# A nanobody against the growth inhibitor PemK

Target, PemK from Rhodospirillales (possibly a single domain): MPGFEVWDLLKVPFPYTNRPVRQHRPALVVRVVQSAGAPDLLWVLMVTSSSHRRWADDIDIDDFRAAGLPAPSMVRTAKIATIEAADAQRIGTLPAEHREAVMQVVAVLSSSLRDGCPPGQ

Starting nanobody: QVQLVESGGGSVQAGGSLRLSCAASGRDFGAYNMAWFRQAPGKERENVAVIYSIDGKTYYAESVKGRFTISRDNAKNTVYLQMNSLKPEDTAVYYCAARLGYNKDYGNPDLYRYWGQGTQVTVSS

The predicted pose of the binder on its target:
């Protein structure tokens, strides 16, 4: 089975629930981490409905259907997570017109971590 | 951390022109969308103009279209507001602001993380 790639949009399960039912949320792959003898890991940014209040640094997904999403959505760049690739299911890909905006935010976040400053402080 | 410092404000007669500058310090200026806001006494802060980092698209408040021009110079880490045909209604403190991201809510001040201290523009009749 081929692995995931940067710009894949995924369904990921929430890490826990008090019930046997799990909720899935969309997430965007921004890094794939592969190590011999360890599970493949994905760095993801959470994706949320545009019906929610916007946060600073959110990135709209204009053509959500082309991305494989069921509703108008945005990349919530402030919600970074690491997941095991085995827990994810690919649902689409981020349209090319949004990729540079995501890369710019990720680059600023990475620069802030190197300098010891919190992002958006 | 990004720091923003406005300059170029002052007093001018109606019909005149001013050019505001906003010098940015800190990393990654080229990644930030930049905007000008203004606030008159007793009124809410309002967006005047926005320039996006990625595609250079600009947006203007209806009250300033055709009169004001936002531009940026990434080599100098500076954003400008050229204000022509000034009216007394343009009297306000003008603020430079910066944000990341790319979304349709480009004029919402709550989405801008960094702000300058402001520069006064006064237009007399």
């Amino acid at each position: 089975m081929p692995g995931f790639e940067v710009w894949d949009l995924l369904k990921v399960p929430f890490p826990y629930t008090n019930r046997p039912v799990r909720q899935h949320r969309p997430a965007l792959v921004v890094r794939v981490v592969q190590s011999a003898g360890a599970p493949d890991l994905l760095w993801v940014l959470m994706v949320t409905s545009s019906s929610h209040r916007r946060w600073a640094d959110d990135i709209d997904i204009d053509d959500f259907r082309a991305a494989g999403l069921p509703a108008p959505s945005m990349v919530r760049t402030a919600k970074i997570a690491t997941i095991e690739a085995a827990d994810a299911q690919r649902i689409g890909t981020l349209p090319a017109e949004h990729r540079e905006a995501v890369m710019q935010v990720v680059a600023v976040l990475s620069s802030s971590l190197r300098d010891g400053c919190p992002p958006g402080q | 951390q990004v720091q923003l410092v406005e300059s170029g404000g002052g007093s001018v007669q109606a019909g005149g022109s001013l050019r505001l500058s906003c010098a940015a310090s800190g990393r990654d200026f080229g990644a930030y969308n930049m905007a000008w806001f203004r606030q008159a006494p007793g009124k809410e802060r309002e967006n005047v103009a926005v320039i996006y980092s990625i595609d250079g698209k600009t947006y203007y408040a209806e009250s300033v279209k055709g009169r004001f021009t936002i531009s940026r110079d990434n080599a100098k880490n500076t954003v400008y507001l050229q204000m022509n045909s000034l009216k007394p209604e343009d009297t306000a403190v003008y603020y430079c602001a910066a944000r990341l991201g790319y979304n349709k809510d480009y004029g919402n001040p709550d989405l801008y993380r960094y702000w300058g201290q402001g520069t006064q523009v006064t237009v007399s009749s």

The site had a helical part and a loop part. The nanobody's CDR1 and CDR2 faced helical target residues from Glu100 to Asp115, while CDR3 ran mainly along the target loop from Arg54 to Asp60. Numbering is sequential along each chain rather than by an antibody scheme. All structures and binding effects were predicted in silico, not measured.

## CDR3 and the target loop

The first variant carried Leu111→Ala. Predicted outcome: a large loss of affinity. This CDR3 leucine had packed against the target's Arg54 and Trp55, and with alanine no reliable complex emerged. A methyl group was probably too short to cover the indole ring and the arginine's hydrocarbon stem.

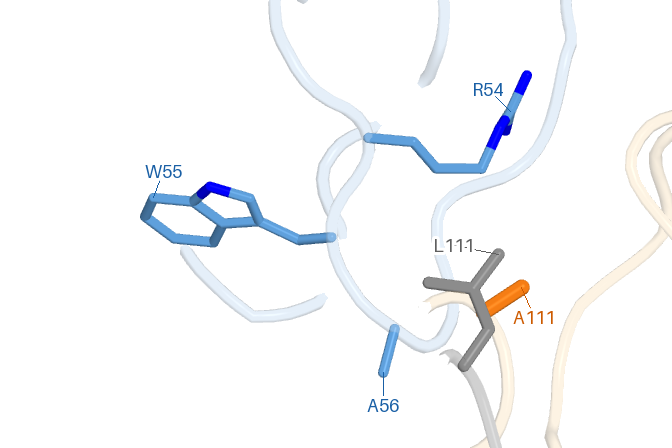
Leu111→Ala beside target Arg54, Trp55 and Ala56, with the old side chain gray, the new one orange and the target's residues blue. Each close-up shows one of several predicted models, with close polar atoms joined by dashes; the text goes by what most predictions agree on, which may be fewer bonds.

Tyr32→Arg, Asn103→Arg and Tyr114→Val together drew a computed call of much worse, with no dependable pose. The two binder tyrosines had only grazed the target, whereas Asn103 had rested on its Arg54 and Asp60 and hydrogen-bonded to its Asp58 backbone. A long cation might have been unwelcome beside Arg54, but the three effects could not be separated.

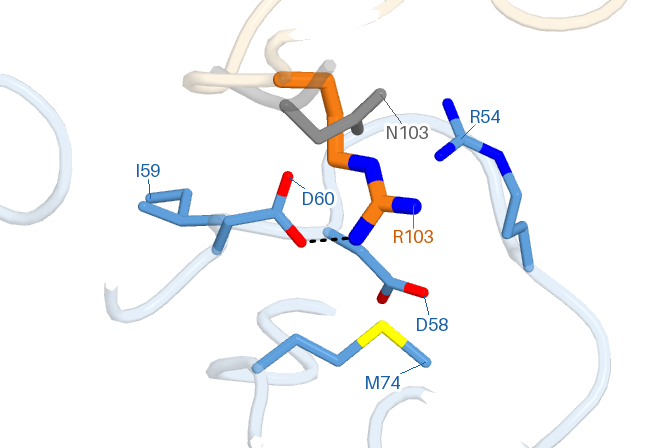
Asn103→Arg near target Arg54, Asp58, Ile59, Asp60 and Met74.

Leu111→Pro sharply lowered predicted binding. As with alanine, the model could not place the nanobody with confidence. Proline lacks leucine's reach toward target Arg54 and Trp55, and its ring may also have strained CDR3.

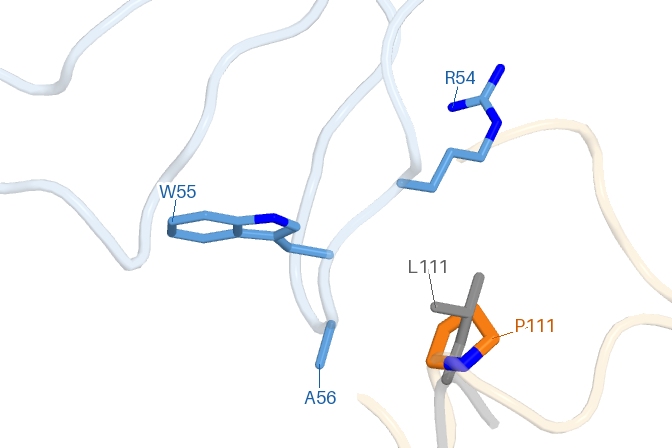
Leu111→Pro beside target Arg54, Trp55 and Ala56.

The variant with Ile54→Asn, Leu100→Asn and Asn103→Gln was expected to bind far more weakly than the current lead, still the starting design. No credible pose remained. Binder Ile54 had packed on the target's Glu100, Ala101 and Gln104, and Leu100 on its Asp57 and Val108. Replacing both hydrophobic side chains with amides plausibly hurt, though the longer side chain at 103 could have contributed.

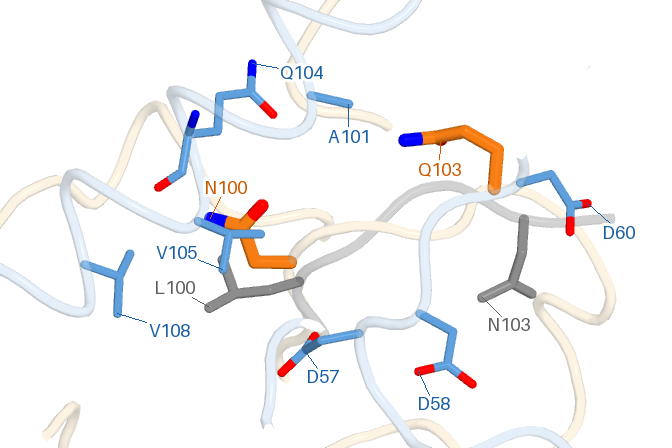
Leu100→Asn and Asn103→Gln among target Asp57, Asp58, Asp60, Ala101, Gln104, Val105 and Val108.

For Asn103→Thr, the predicted outcome was a large gain of affinity. Threonine kept the packing on target Arg54 and Asp60, and packed on Asp58 instead of hydrogen-bonding to its backbone. Elsewhere, binder Arg99 gained a hydrogen bond to the target's Ala56 backbone and Tyr102 settled against Ala101, while Leu100 lost its backbone bond to Asp57. The compact, branched side chain apparently seated CDR3 better along the loop. This variant became the current lead.

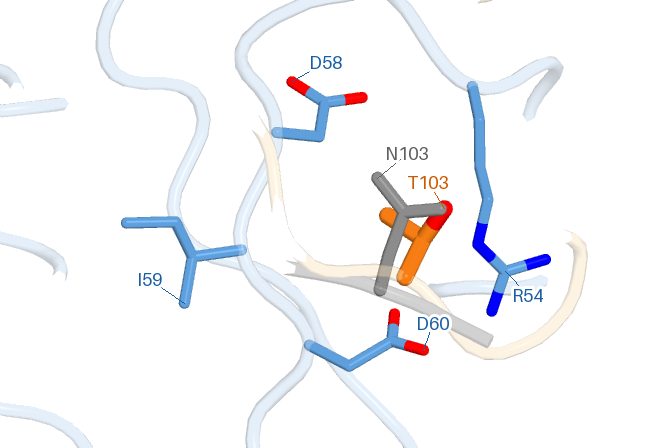
Asn103→Thr against target Arg54, Asp58, Ile59 and Asp60.

Arg99→Gly, in CDR3, was called much worse in the prediction. The arginine's bond to target Ala56 disappeared, and glycine merely brushed Asp57. Binder Asp110 formed a backbone hydrogen bond with Ala56, and Leu100 and Leu111 did so with Asp57, but Leu111 came off Trp55 and binder Arg27 stopped packing on Ser111. In this background, the new bonds seemingly did not make up for the losses.

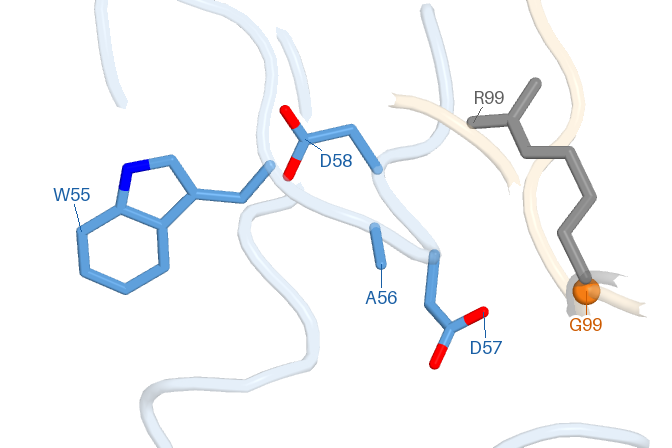
Arg99→Gly near target Trp55, Ala56, Asp57 and Asp58.

## Across the helical face and the loop

In CDR1, Asp28→Pro lowered modelled binding. Aspartate had packed on target Val108, whereas proline made no lasting contact, and its neighbor Arg27 lost both its hydrogen bond and its packing with target Ser111. The constrained backbone may have drawn CDR1 away from the helix.

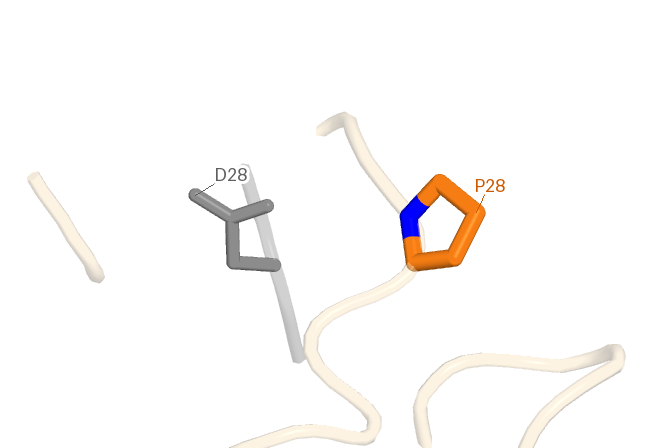
Asp28→Pro, with the old binder laid onto the new pose and no target residue close enough to be drawn.

With Tyr52→Gln, Asp55→Gly and Arg99→Gly, the nanobody was expected to bind more tightly than the current lead. The CDR2 positions 52 and 55 had no steady target contact before or after, and Gly99 again gave up the bond to target Ala56. Binder Asp28 gained a hydrogen bond to Ser111 and Leu100 regained its backbone bond to Asp57. However, Leu111 left Arg54 and Trp55, and Arg27 came near the like charge of target Arg114.

Since Arg99→Gly alone had fared badly, one or both CDR2 substitutions presumably changed its context, in a way the contacts did not explain. All three were carried forward with Thr103 as the current lead.

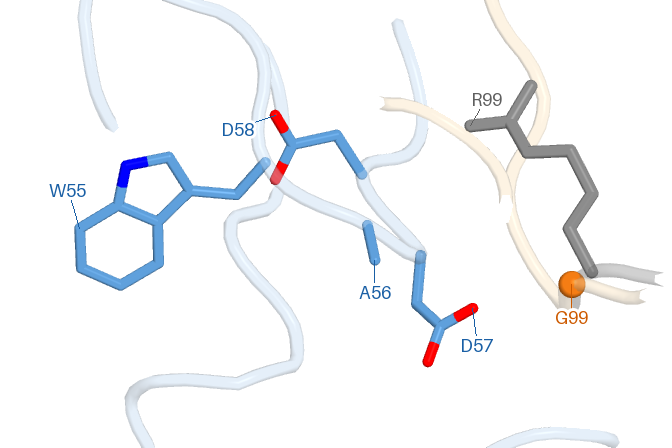
Arg99→Gly near target Trp55, Ala56, Asp57 and Asp58.

Next came Leu100→Ser, Asp110→Ser and Leu111→Tyr. Predicted outcome: a steep loss of affinity, without a trustworthy pose. In the current lead, Leu100 packed on the target's Asp57, Val105 and Val108, Asp110 packed on Arg54, and all three positions made backbone hydrogen bonds to the target loop. Losing the hydrophobic bulk at 100 was one likely cause, though this variant did not isolate it.

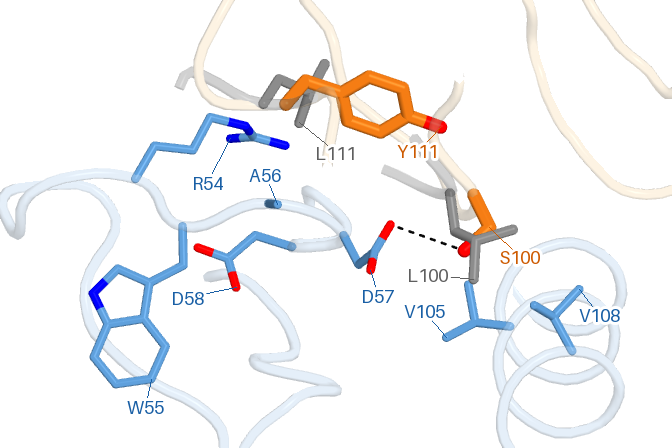
Leu100→Ser and Leu111→Tyr among target Arg54, Trp55, Ala56, Asp57, Asp58, Val105 and Val108.

For Asp28→Leu, the computed call was worse. Leucine packed on target Ala107 as well as Val108, but could not keep the hydrogen bond to Ser111, and binder Asp110 lost its packing on Arg54. Together with the proline result, this suggested that a polar side chain suited position 28 better than a hydrophobic one.

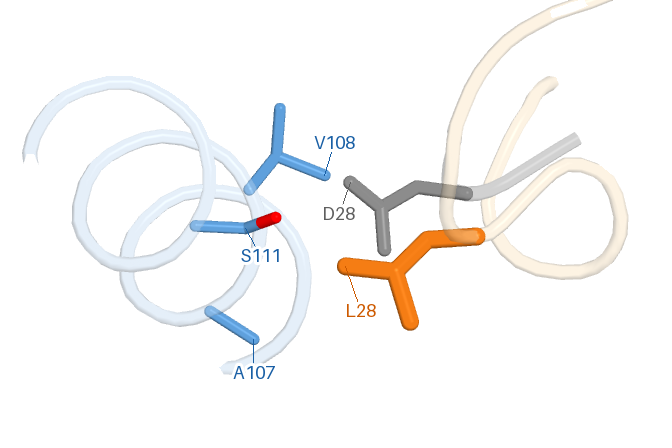
Asp28→Leu beside target Ala107, Val108 and Ser111.

Ala31→Pro greatly reduced predicted binding. This CDR1 alanine had sat against target Gln104, and with proline no convincing complex formed. The ring may have crowded the helix or distorted CDR1 by removing a backbone NH.

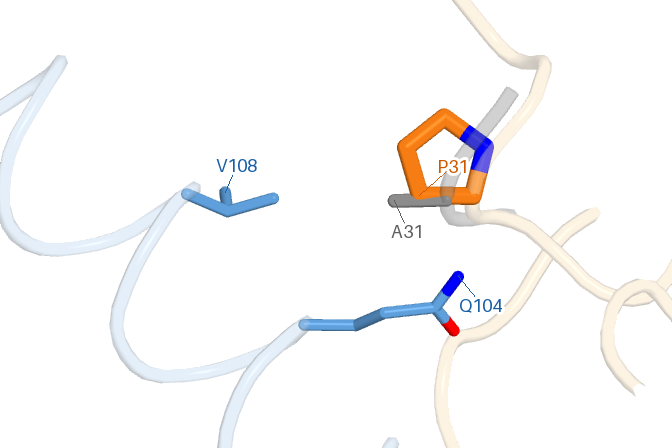
Ala31→Pro beside target Gln104 and Val108.

The Leu100→Ala variant was expected to bind much more weakly than the current lead, and its pose was uncertain. Leucine had bridged the two parts of the site, touching target Asp57 in the loop and Val105 and Val108 in the helix. Alanine can make the same backbone hydrogen bond, so the missing hydrophobic bulk was the likely cause, consistent with the variants carrying asparagine or serine here.

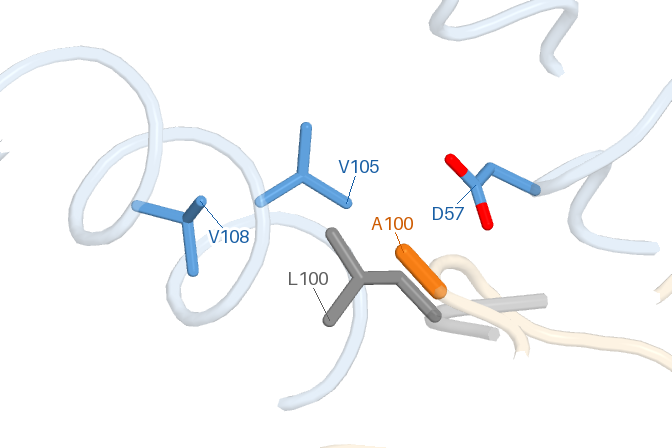
Leu100→Ala near target Asp57, Val105 and Val108, with the variant laid onto the earlier design's pose.

For Arg27→His, Tyr32→Phe and Asp110→Ile, the predicted outcome was a loss of affinity. Arg27 had formed a salt bridge with target Asp115 and a hydrogen bond with Ser111. The shorter, mostly neutral histidine offered only a hydrogen bond to Asp115. Phe32 lost a faint contact with Val108, Ile110 only skimmed the target loop, and the backbone bonds from binder positions 110 and 111 to Ala56 and Asp57 vanished. Weakening at either end of the interface could have been responsible.

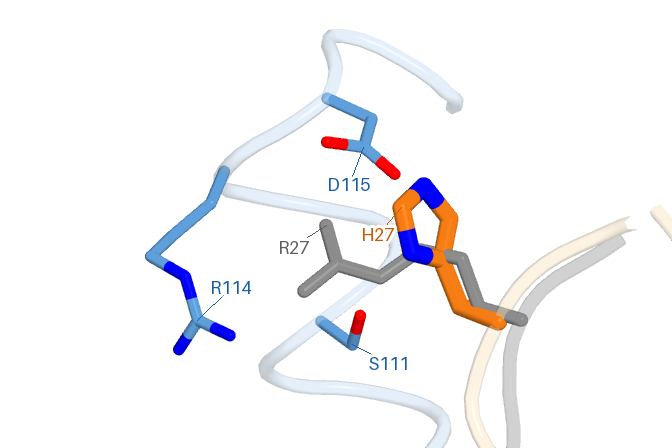
Arg27→His near target Ser111, Arg114 and Asp115.

The combination Ser53→Ile, Ile54→Leu and Tyr112→Trp was called far worse by the model. Isoleucine, lacking a hydroxyl, lost serine's hydrogen bond to target Gln104. Leu54 kept the same packing partners, and Trp112 lost a slight contact with Ala56. Binder Thr103 traded packing on Arg54 and Asp58 for a hydrogen bond to Arg54, while Leu111 returned to Arg54 and Trp55. The lost bond to Gln104 and the reseating of CDR3 were both plausible contributors.

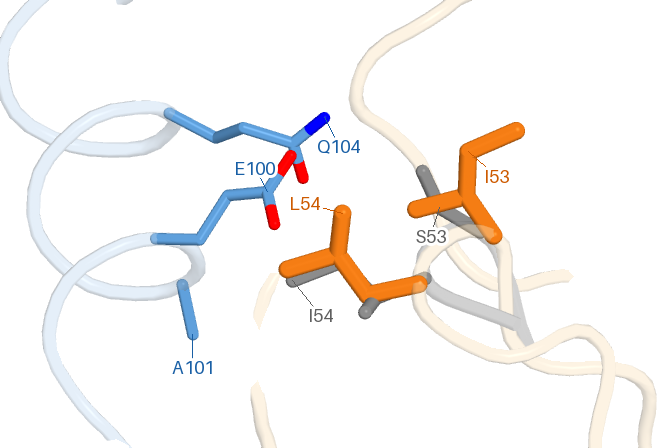
Ser53→Ile and Ile54→Leu against target Glu100, Ala101 and Gln104.

Gly101→Val, Tyr102→Lys and Leu111→Tyr together lowered predicted binding markedly. Val101 packed on target Asp57 and Ile59, which glycine had hardly touched. Lys102 lost tyrosine's packing on Ala101 and its backbone pairing with Asp58 and Asp60, and Tyr111 rested on Arg54 without the backbone bond to Asp57. The pose shifted, costing binder Ala31, Ser53 and Ile54 contacts with the helix. Added bulk may have levered CDR3 out of register, though no single substitution could be blamed.

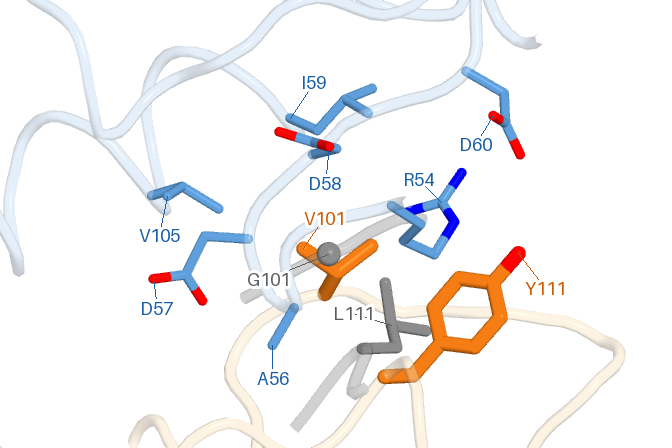
Gly101→Val and Leu111→Tyr among target Arg54, Ala56, Asp57, Asp58, Ile59, Asp60 and Val105.

## The whole interface

The best design carried Tyr52→Gln, Asp55→Gly, Arg99→Gly and Asn103→Thr. It was predicted to bind far better than the start, with moderate confidence in its modelled interface.

Final nanobody: QVQLVESGGGSVQAGGSLRLSCAASGRDFGAYNMAWFRQAPGKERENVAVIQSIGGKTYYAESVKGRFTISRDNAKNTVYLQMNSLKPEDTAVYYCAAGLGYTKDYGNPDLYRYWGQGTQVTVSS

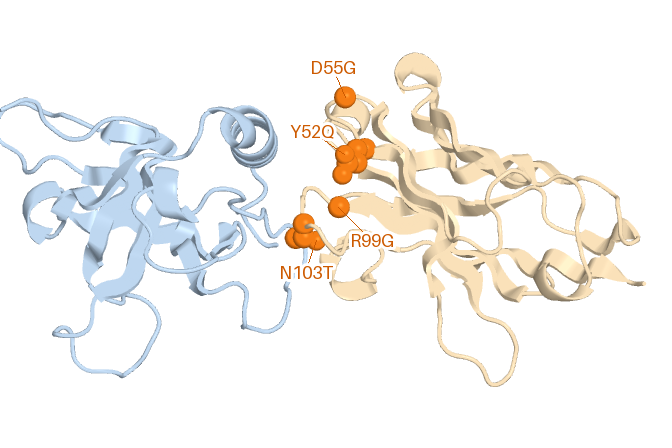
The final complex, with the target pale blue, the binder pale orange and side chains that differ from the start as orange spheres.

Along the target loop, the predictions favored a CDR3 lying close enough for its backbone at 100, 102, 104, 110 and 111 to hydrogen-bond with Ala56, Asp57, Asp58 and Asp60. They favored a compact threonine at binder position 103, leucine at 111, and a hydrophobic leucine at 100 reaching target Val105 and Val108. Binder Asp105 and Arg113 supplied salt bridges to target Arg54 and Asp57, though neither was varied.

On the helical face, the predictions favored a polar aspartate at binder position 28 and a small alanine at 31. Less directly, they supported Arg27 opposite target Asp115, a hydroxyl at 53 for Gln104, and hydrophobic packing at 54. They argued against proline at 28, 31 or 111, shrinking either CDR3 leucine, and introducing Gly99 without the accompanying CDR2 changes.